# Reshaping a minibinder against an FeS cluster biogenesis protein

The surface covered by this binder was a stretch of β-strands, flanked by a glycine-rich loop and a short helix, with exposed hydrophobic side chains lying among charged ones. It belonged to an FeS cluster biogenesis domain-containing protein from Bacillales.

Target sequence: MKMNVEQAAALWYKEQMELAEGDALRVFVRLGGCGSVHPGLSLGITKETPRNAGLQQEVEGITFFMEEDNLWYVGDKELRISFDSQYEEISMQVV

Starting binder, 82 residues: QISREDMKIFIDIILDVLENNENDSPEELAEIILEELPQHFDDEIIDFLRGQVRSLVRNVKRDYPDYADQKEFVRDVKAHYQ

Predicted complex (target, then binder):
Amino acid sequence: MKMNVEQAAALWYKEQMELAEGDALRVFVRLGGCGSVHPGLSLGITKETPRNAGLQQEVEGITFFMEEDNLWYVGDKELRISFDSQYEEISMQVV
Amino acid sequence: QISREDMKIFIDIILDVLENNENDSPEELAEIILEELPQHFDDEIIDFLRGQVRSLVRNVKRDYPDYADQKEFVRDVKAHYQ
């Protein structure tokens, strides 16, 4: 399994959430939403200091991480966080 | 491999337990959910779901520590997931 955060997505979060160098974002499995992996589940993201990170990537000075007990959602695939310039929105996918 | 129908049942169980147990810790809520699973699923599916219950409940409690906000979140998920 691996994480792939596009530079454009990291810059978007950095601006929208007013993040500083060294800040971190927790990517987690949440109930609800239009999830692609399991109906009724989706991915959320929030500013949080890393704990129990099982998967992480630093992009543009921001650490994106997912905790070990959430990795079942990704399995042997890739967690991809991208910016869709066409709709000007973030996409979080397991591919 | 879990079916869409089984996943819906699982999510409904989680939502019902969250809605009806105001003062329970994430660990207590997870135990309540885990005790319900045998009424709906066989052992193979339960083994798959057991590992996910704790993380899902913990994530909700971290994002909605105020029970009033948690109840609103649960209601919104139920309405949308239908």
């Amino acid at each position: 399994m691996k994480m792939n955060v596009e530079q454009a997505a990291a810059l978007w979060y950095k601006e929208q959430m007013e993040l500083a160098e060294g800040d971190a974002l927790r990517v987690f499995v949440r109930l609800g939403g239009c999830g692609s992996v399991h109906p009724g589940l989706s991915l959320g993201i929030t500013k949080e200091t890393p704990r129990n990170a099982g998967l992480q990537q630093e992009v543009e000075g921001i650490t994106f991480f997912m905790e070990e007990d959430n990795l079942w959602y990704v399995g042997d695939k890739e967690l991809r966080i991208s910016f869709d310039s066409q709709y000007e929105e973030i996409s979080m996918q397991v591919v | 491999q879990i079916s869409r129908e089984d996943m819906k049942i699982f999510i409904d169980i989680i939502l019902d337990v969250l809605e009806n147990n105001e003062n329970d810790s994430p660990e207590e809520l997870a135990e309540i959910i885990l005790e319900e699973l045998p009424q709906h699923f066989d052992d193979e599916i339960i083994d798959f779901l057991r590992g996910q219950v704790r993380s899902l409940v913990r994530n909700v409690k971290r994002d909605y520590p105020d029970y009033a906000d948690q109840k609103e979140f649960v209601r919104d998920v139920k309405a949308h997931y239908q």

All structures here were predicted, and every change in binding was a computer model's judgment of them, with nothing measured.

At the start, binder helix 3 ran across target R26, F28 and V29 and reached target D69, N70 and W72. Helices 1 and 4 gathered around target L31 and the loop that follows it. Each mutant carried one or more binder swaps made on the working design, the best one up to that point.

## 1. Q52I + V77E

Q52I + V77E scored above the starting binder. On helix 3, isoleucine lay against target W72 as glutamine had, offering the ring a more hydrophobic partner. On helix 4, glutamate traded valine's contact with target L31 for a salt bridge to target R30, while binder D63 lost its bridge to target R26. Either swap could have supplied the gain, and both entered the working design.

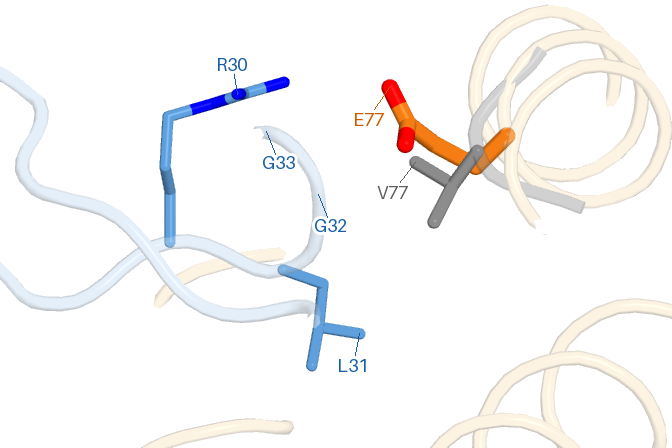
V77E beside target R30, L31, G32 and G33, with the old side chain gray, the new one orange and target residues blue. In every panel, a dashed line is a polar contact in that particular model; the discussion ignores those that don't recur across predictions.

## 2. E77V + Y81V

With E77V + Y81V, predicted affinity was essentially unchanged, and the working design stood. Binder position 77 gave up target R30 and returned to target L31, while the shortened residue 81 left target G40. The salt bridge thus seemed dispensable here, although the two swaps may have offset each other.

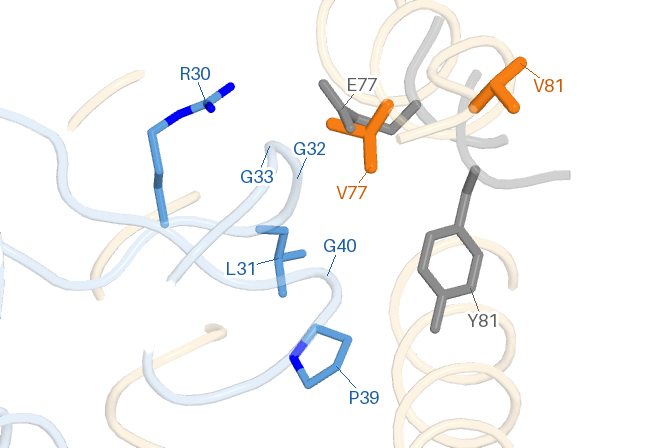
E77V + Y81V with target R30, L31, G32, P39 and G40.

## 3. R62E

The charge reversal R62E ranked worse. From helix 3, arginine had bridged target E48 and E67, despite the nearby positive charges of target R26 and R51. Glutamate paired with target R26 but faced the like charge of target E48, apparently a poor exchange.

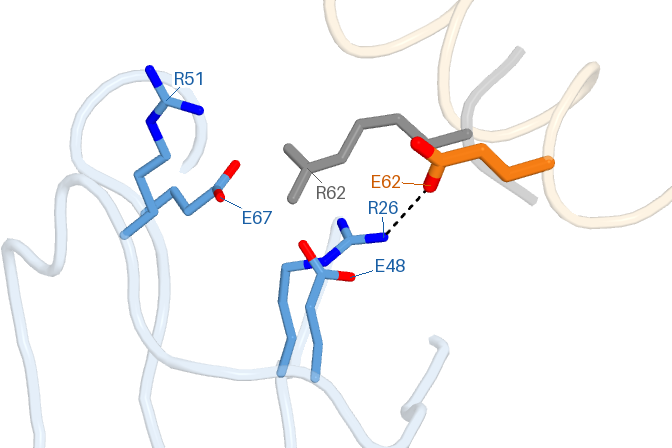
R62E among target R26, E48, R51 and E67.

## 4. S55Q

S55Q was predicted to bind more weakly. This helix 3 serine had hydrogen-bonded to target W72 and the backbone of target D69. Glutamine bonded to target N70 instead, and binder L56 lost touch with target W72. The longer side chain probably overshot partners that serine reached neatly.

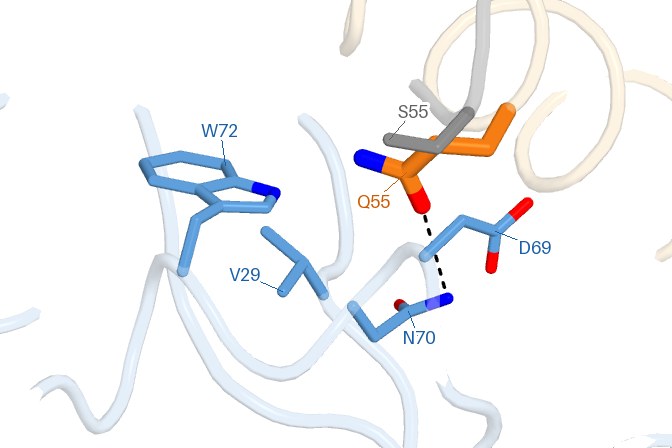
S55Q with target V29, D69, N70 and W72.

## 5. L56A + E77L

Predicted affinity fell steeply with L56A + E77L. The model could not place this mutant reliably, so its contacts were unknown. Alanine removed most of a helix 3 side chain that had nestled among target V29, L41 and W72, and leucine removed the charge facing target R30. Since mutant 2 had tolerated losing that charge, L56A was the likelier cause.

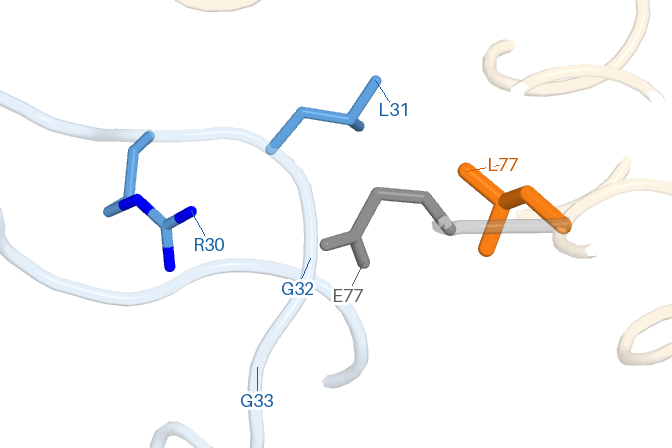
E77L near target R30, L31, G32 and G33.

## 6. L56K

L56K scored far below the working design, again without a trustworthy arrangement of the complex. Lysine would have brought a charge into the hydrophobic patch of target V29, L41 and W72. Burying a charge without a partner is costly, which plausibly explained the drop.

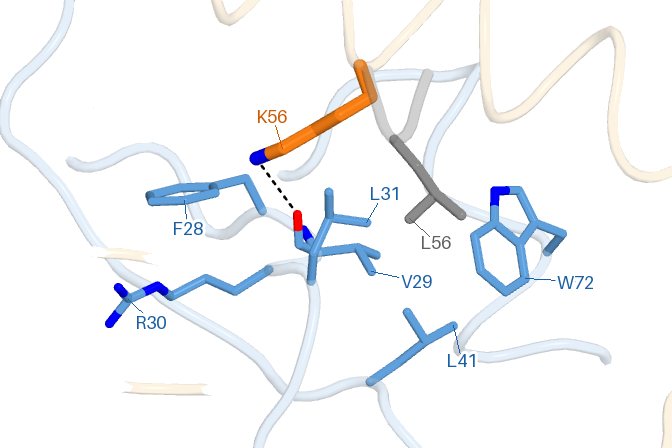
L56K with target V29, L41, W72 and their neighbours.

## 7. I14L + V60G

By the model, I14L + V60G was much less likely to bind. Both original residues, on helices 1 and 3, had rested against target L31; leucine only grazed it and glycine made no lasting contact. The binder shifted, and helix 1 lost contacts with target H38, P39 and L41. This mutant could not separate the effects of the two swaps.

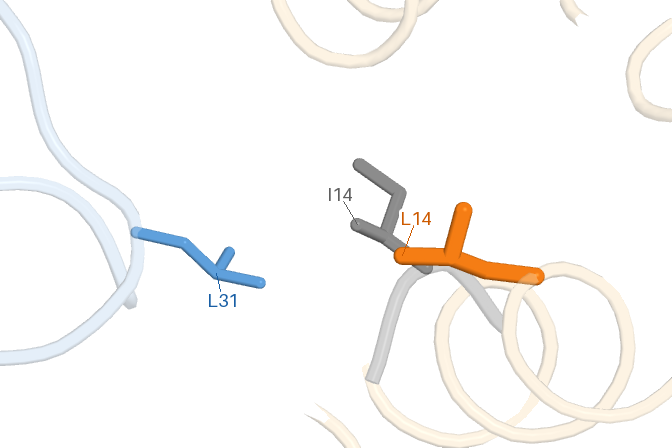
I14L next to target L31.

## 8. M7L

M7L ranked worse than the working design. Methionine on helix 1 had spanned target H38 and P39, whereas leucine reached only the histidine. The bridge from binder E77 to target R30 also disappeared. A flexible, unbranched chain may have followed this loop better.

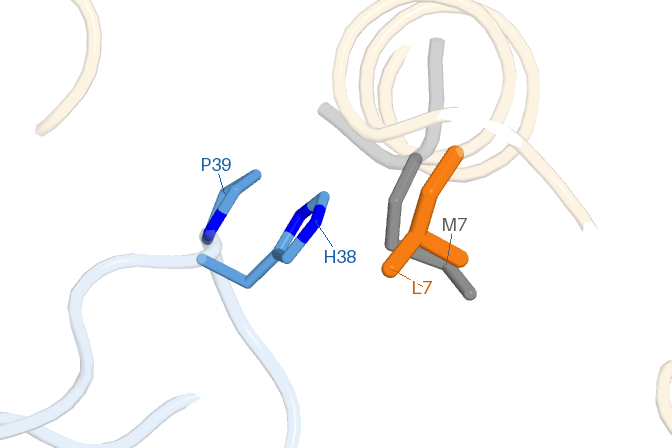
M7L beside target H38 and P39.

## 9. R62Q

For R62Q, predicted affinity fell sharply. Glutamine held on to nothing, forfeiting the bridges to target E48 and E67, and binder R4, I14 and S55 each lost contact with a partner or part of one. Together with R62E, this suggested that the site preferred a positive charge. Glutamate may have suffered less because it could at least pair with target R26.

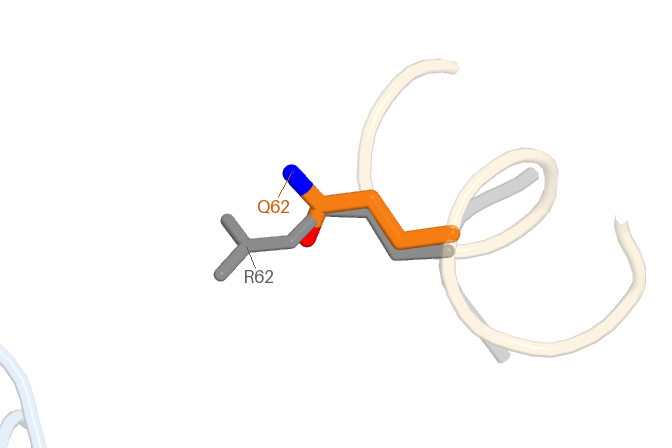
R62Q, with the old binder laid onto the new pose and no target residue near enough to draw.

## 10. F73Q

F73Q scored about level with the working design and was not kept. The helix 4 ring had leaned on target L31, while glutamine merely brushed target R30. Binder L15 now met target L31, and binder M7 and F48 also gained contacts, perhaps making up for the missing ring.

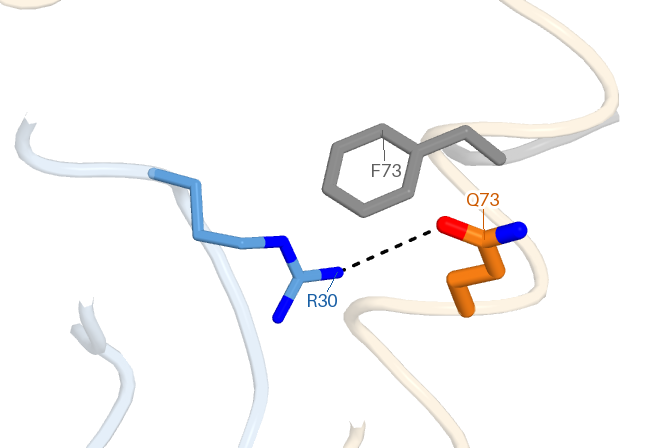
F73Q near target R30, with the old binder laid onto the new pose.

## 11. V60G

On its own, V60G was predicted to bind far more weakly, and no dependable complex emerged. Glycine removed the side chain that had met target L31, and its flexible backbone may also have loosened helix 3. This swap could have accounted for mutant 7, leaving the effect of I14L unresolved.

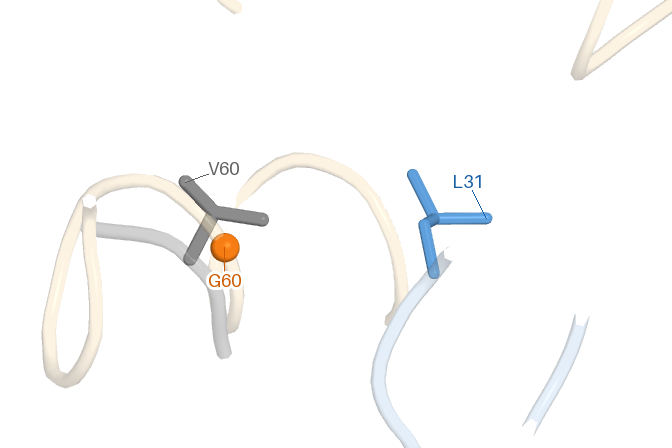
V60G next to target L31.

## 12. I52G

I52G scored below the working design. Isoleucine had lain against target W72, which glycine hardly reached. Lost hydrophobic contact was a reasonable explanation, though a less stable helix could also have contributed.

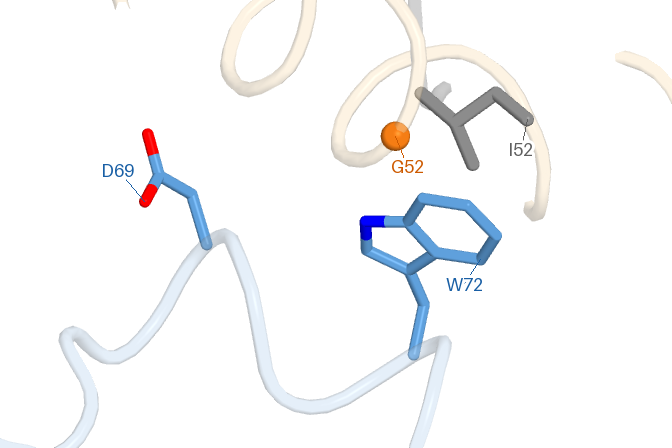
I52G with target D69 and W72.

## 13. L15F + F48I + R58E

Predicted affinity rose with L15F + F48I + R58E. On helix 1, phenylalanine settled against target L31, which leucine had only skimmed, and binder F73 moved from that residue to target R30. On helix 3, position 48 lost a faint touch on target H38 and position 58 lost its bridge to target D69, while binder N59 and D63 regained bonds to target R26. Better cover for target L31 was an attractive explanation, but no swap was tested alone. All three joined the working design.

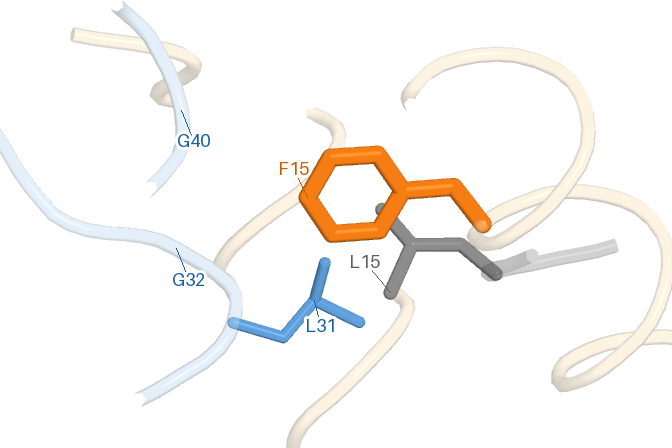
L15F with target L31, G32 and G40.

## 14. I11V + D16S

I11V + D16S ranked far worse than the new working design. On helix 1, valine kept contact with target L41 and added target G40, while position 16 had no stable partner before or after. The binder nevertheless shifted, breaking the links from binder N59 to target R26 and from binder F73 and E77 to target R30. Contacts at the swapped positions did not explain so large a loss.

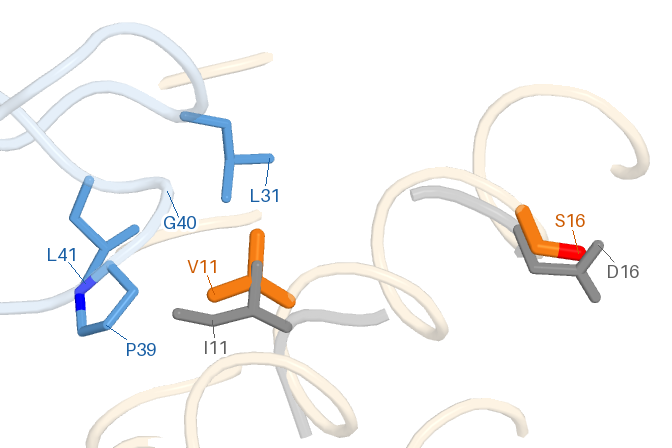
I11V + D16S with target L31, P39, G40 and L41.

## 15. R4N + S55T + Q82H

The model judged R4N + S55T + Q82H much less likely to bind. Asparagine on helix 1 lost arginine's contact with target P39, and the terminal histidine found target C34. Threonine kept the backbone bond to target D69 but lost the bond to target W72. Binder L56 and V60 also parted from target W72 and L31, respectively. Crowding at position 55 would have echoed S55Q, but the other swaps could have shared the blame.

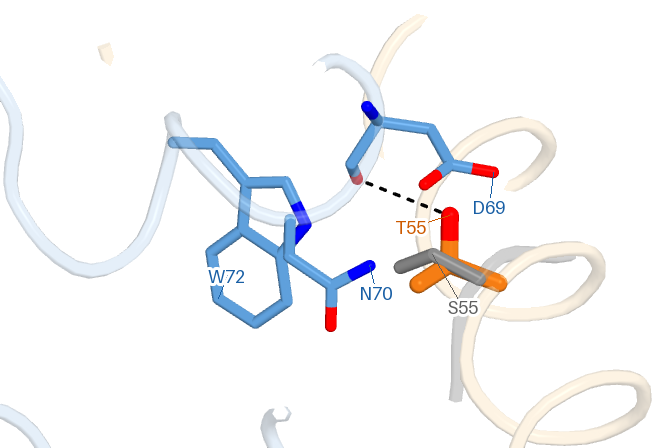
S55T beside target D69, N70 and W72.

## 16. I52E + D63T + E77D

I52E + D63T + E77D scored far below the working design and could not be positioned with any certainty. Judging from the old contacts, the swaps put a charge beside target W72, removed an acid paired with target R26, and shortened the acid reaching target R30. Any of these might have mattered.

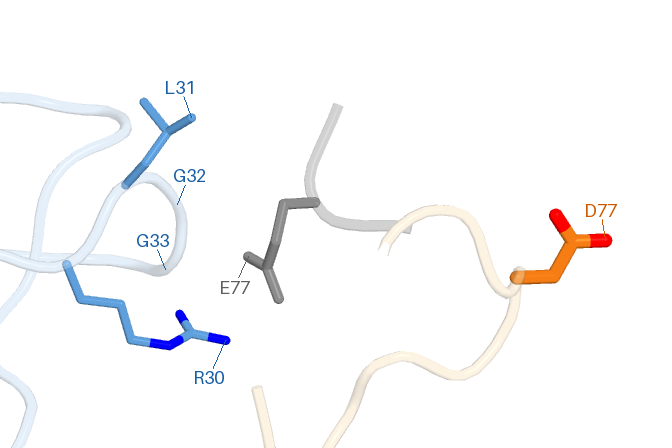
E77D with target R30, L31, G32 and G33, the mutant laid onto the earlier design's pose.

## 17. I2P

Predicted affinity fell with I2P. Neither residue at this position in the N-terminal loop engaged the target, yet the binder shifted, separating its L56 from target L41 and its V60 from target L31. Proline may have altered the start of helix 1, but local contacts offered no explanation.

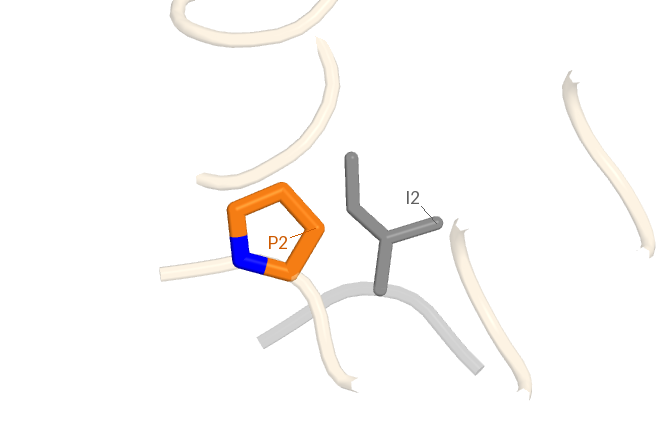
I2P, with no target residue close enough to draw.

## 18. F10V

F10V was predicted to bind more tightly and was carried forward. Neither side chain at this helix 1 position made lasting contact with the target. Elsewhere, binder R54 gained a salt bridge to target D69, and binder D63 lost its bridge to target R26. The benefit was presumably indirect, perhaps arising from how the binder's helices fitted together.

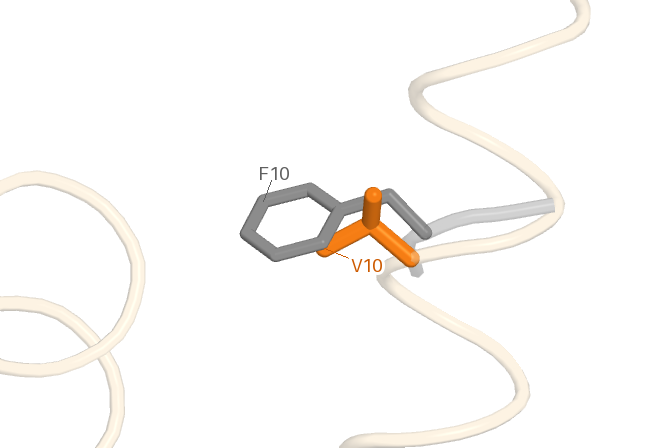
F10V, with no target residue within drawing distance.

## The final design and what the target wanted

Mutant 18 was the best overall and ranked far better than the start. It carried F10V + L15F + F48I + Q52I + R58E + V77E, and its interface was predicted with confidence.

Final binder: QISREDMKIVIDIIFDVLENNENDSPEELAEIILEELPQHFDDEIIDILRGIVRSLVENVKRDYPDYADQKEFVRDEKAHYQ

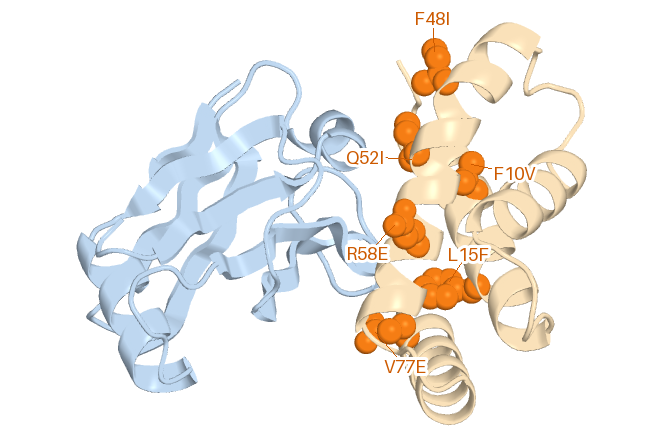
The final complex, with the target pale blue, the binder pale orange and side chains that differ from the start as orange spheres.

The predictions favored a hydrophobic centre on binder helix 3: leucine at 56 among target V29, L41 and W72, valine at 60 on target L31, and isoleucine at 52 on target W72. Around it, they favored a small serine at 55 for hydrogen bonds to target D69 and W72, and arginine at 62 for target E48 and E67. Binder N59 bonded to target R26, V29 and N70, but was never swapped.

On helix 1, methionine at 7 was preferred to leucine against the target loop, and the best design placed hydrophobic I11, I14 and F15 over target L41 and L31. Helix 4 seemed more forgiving: glutamate at 77 suited target R30, but some swaps at 73, 77 and 81 left the ranking unchanged. The predictions argued against a charge at 56, glycine at 52 or 60, a larger residue at 55 and loss of the positive charge at 62. They also responded to positions 2 and 10, so residues outside the interface could not be assumed neutral.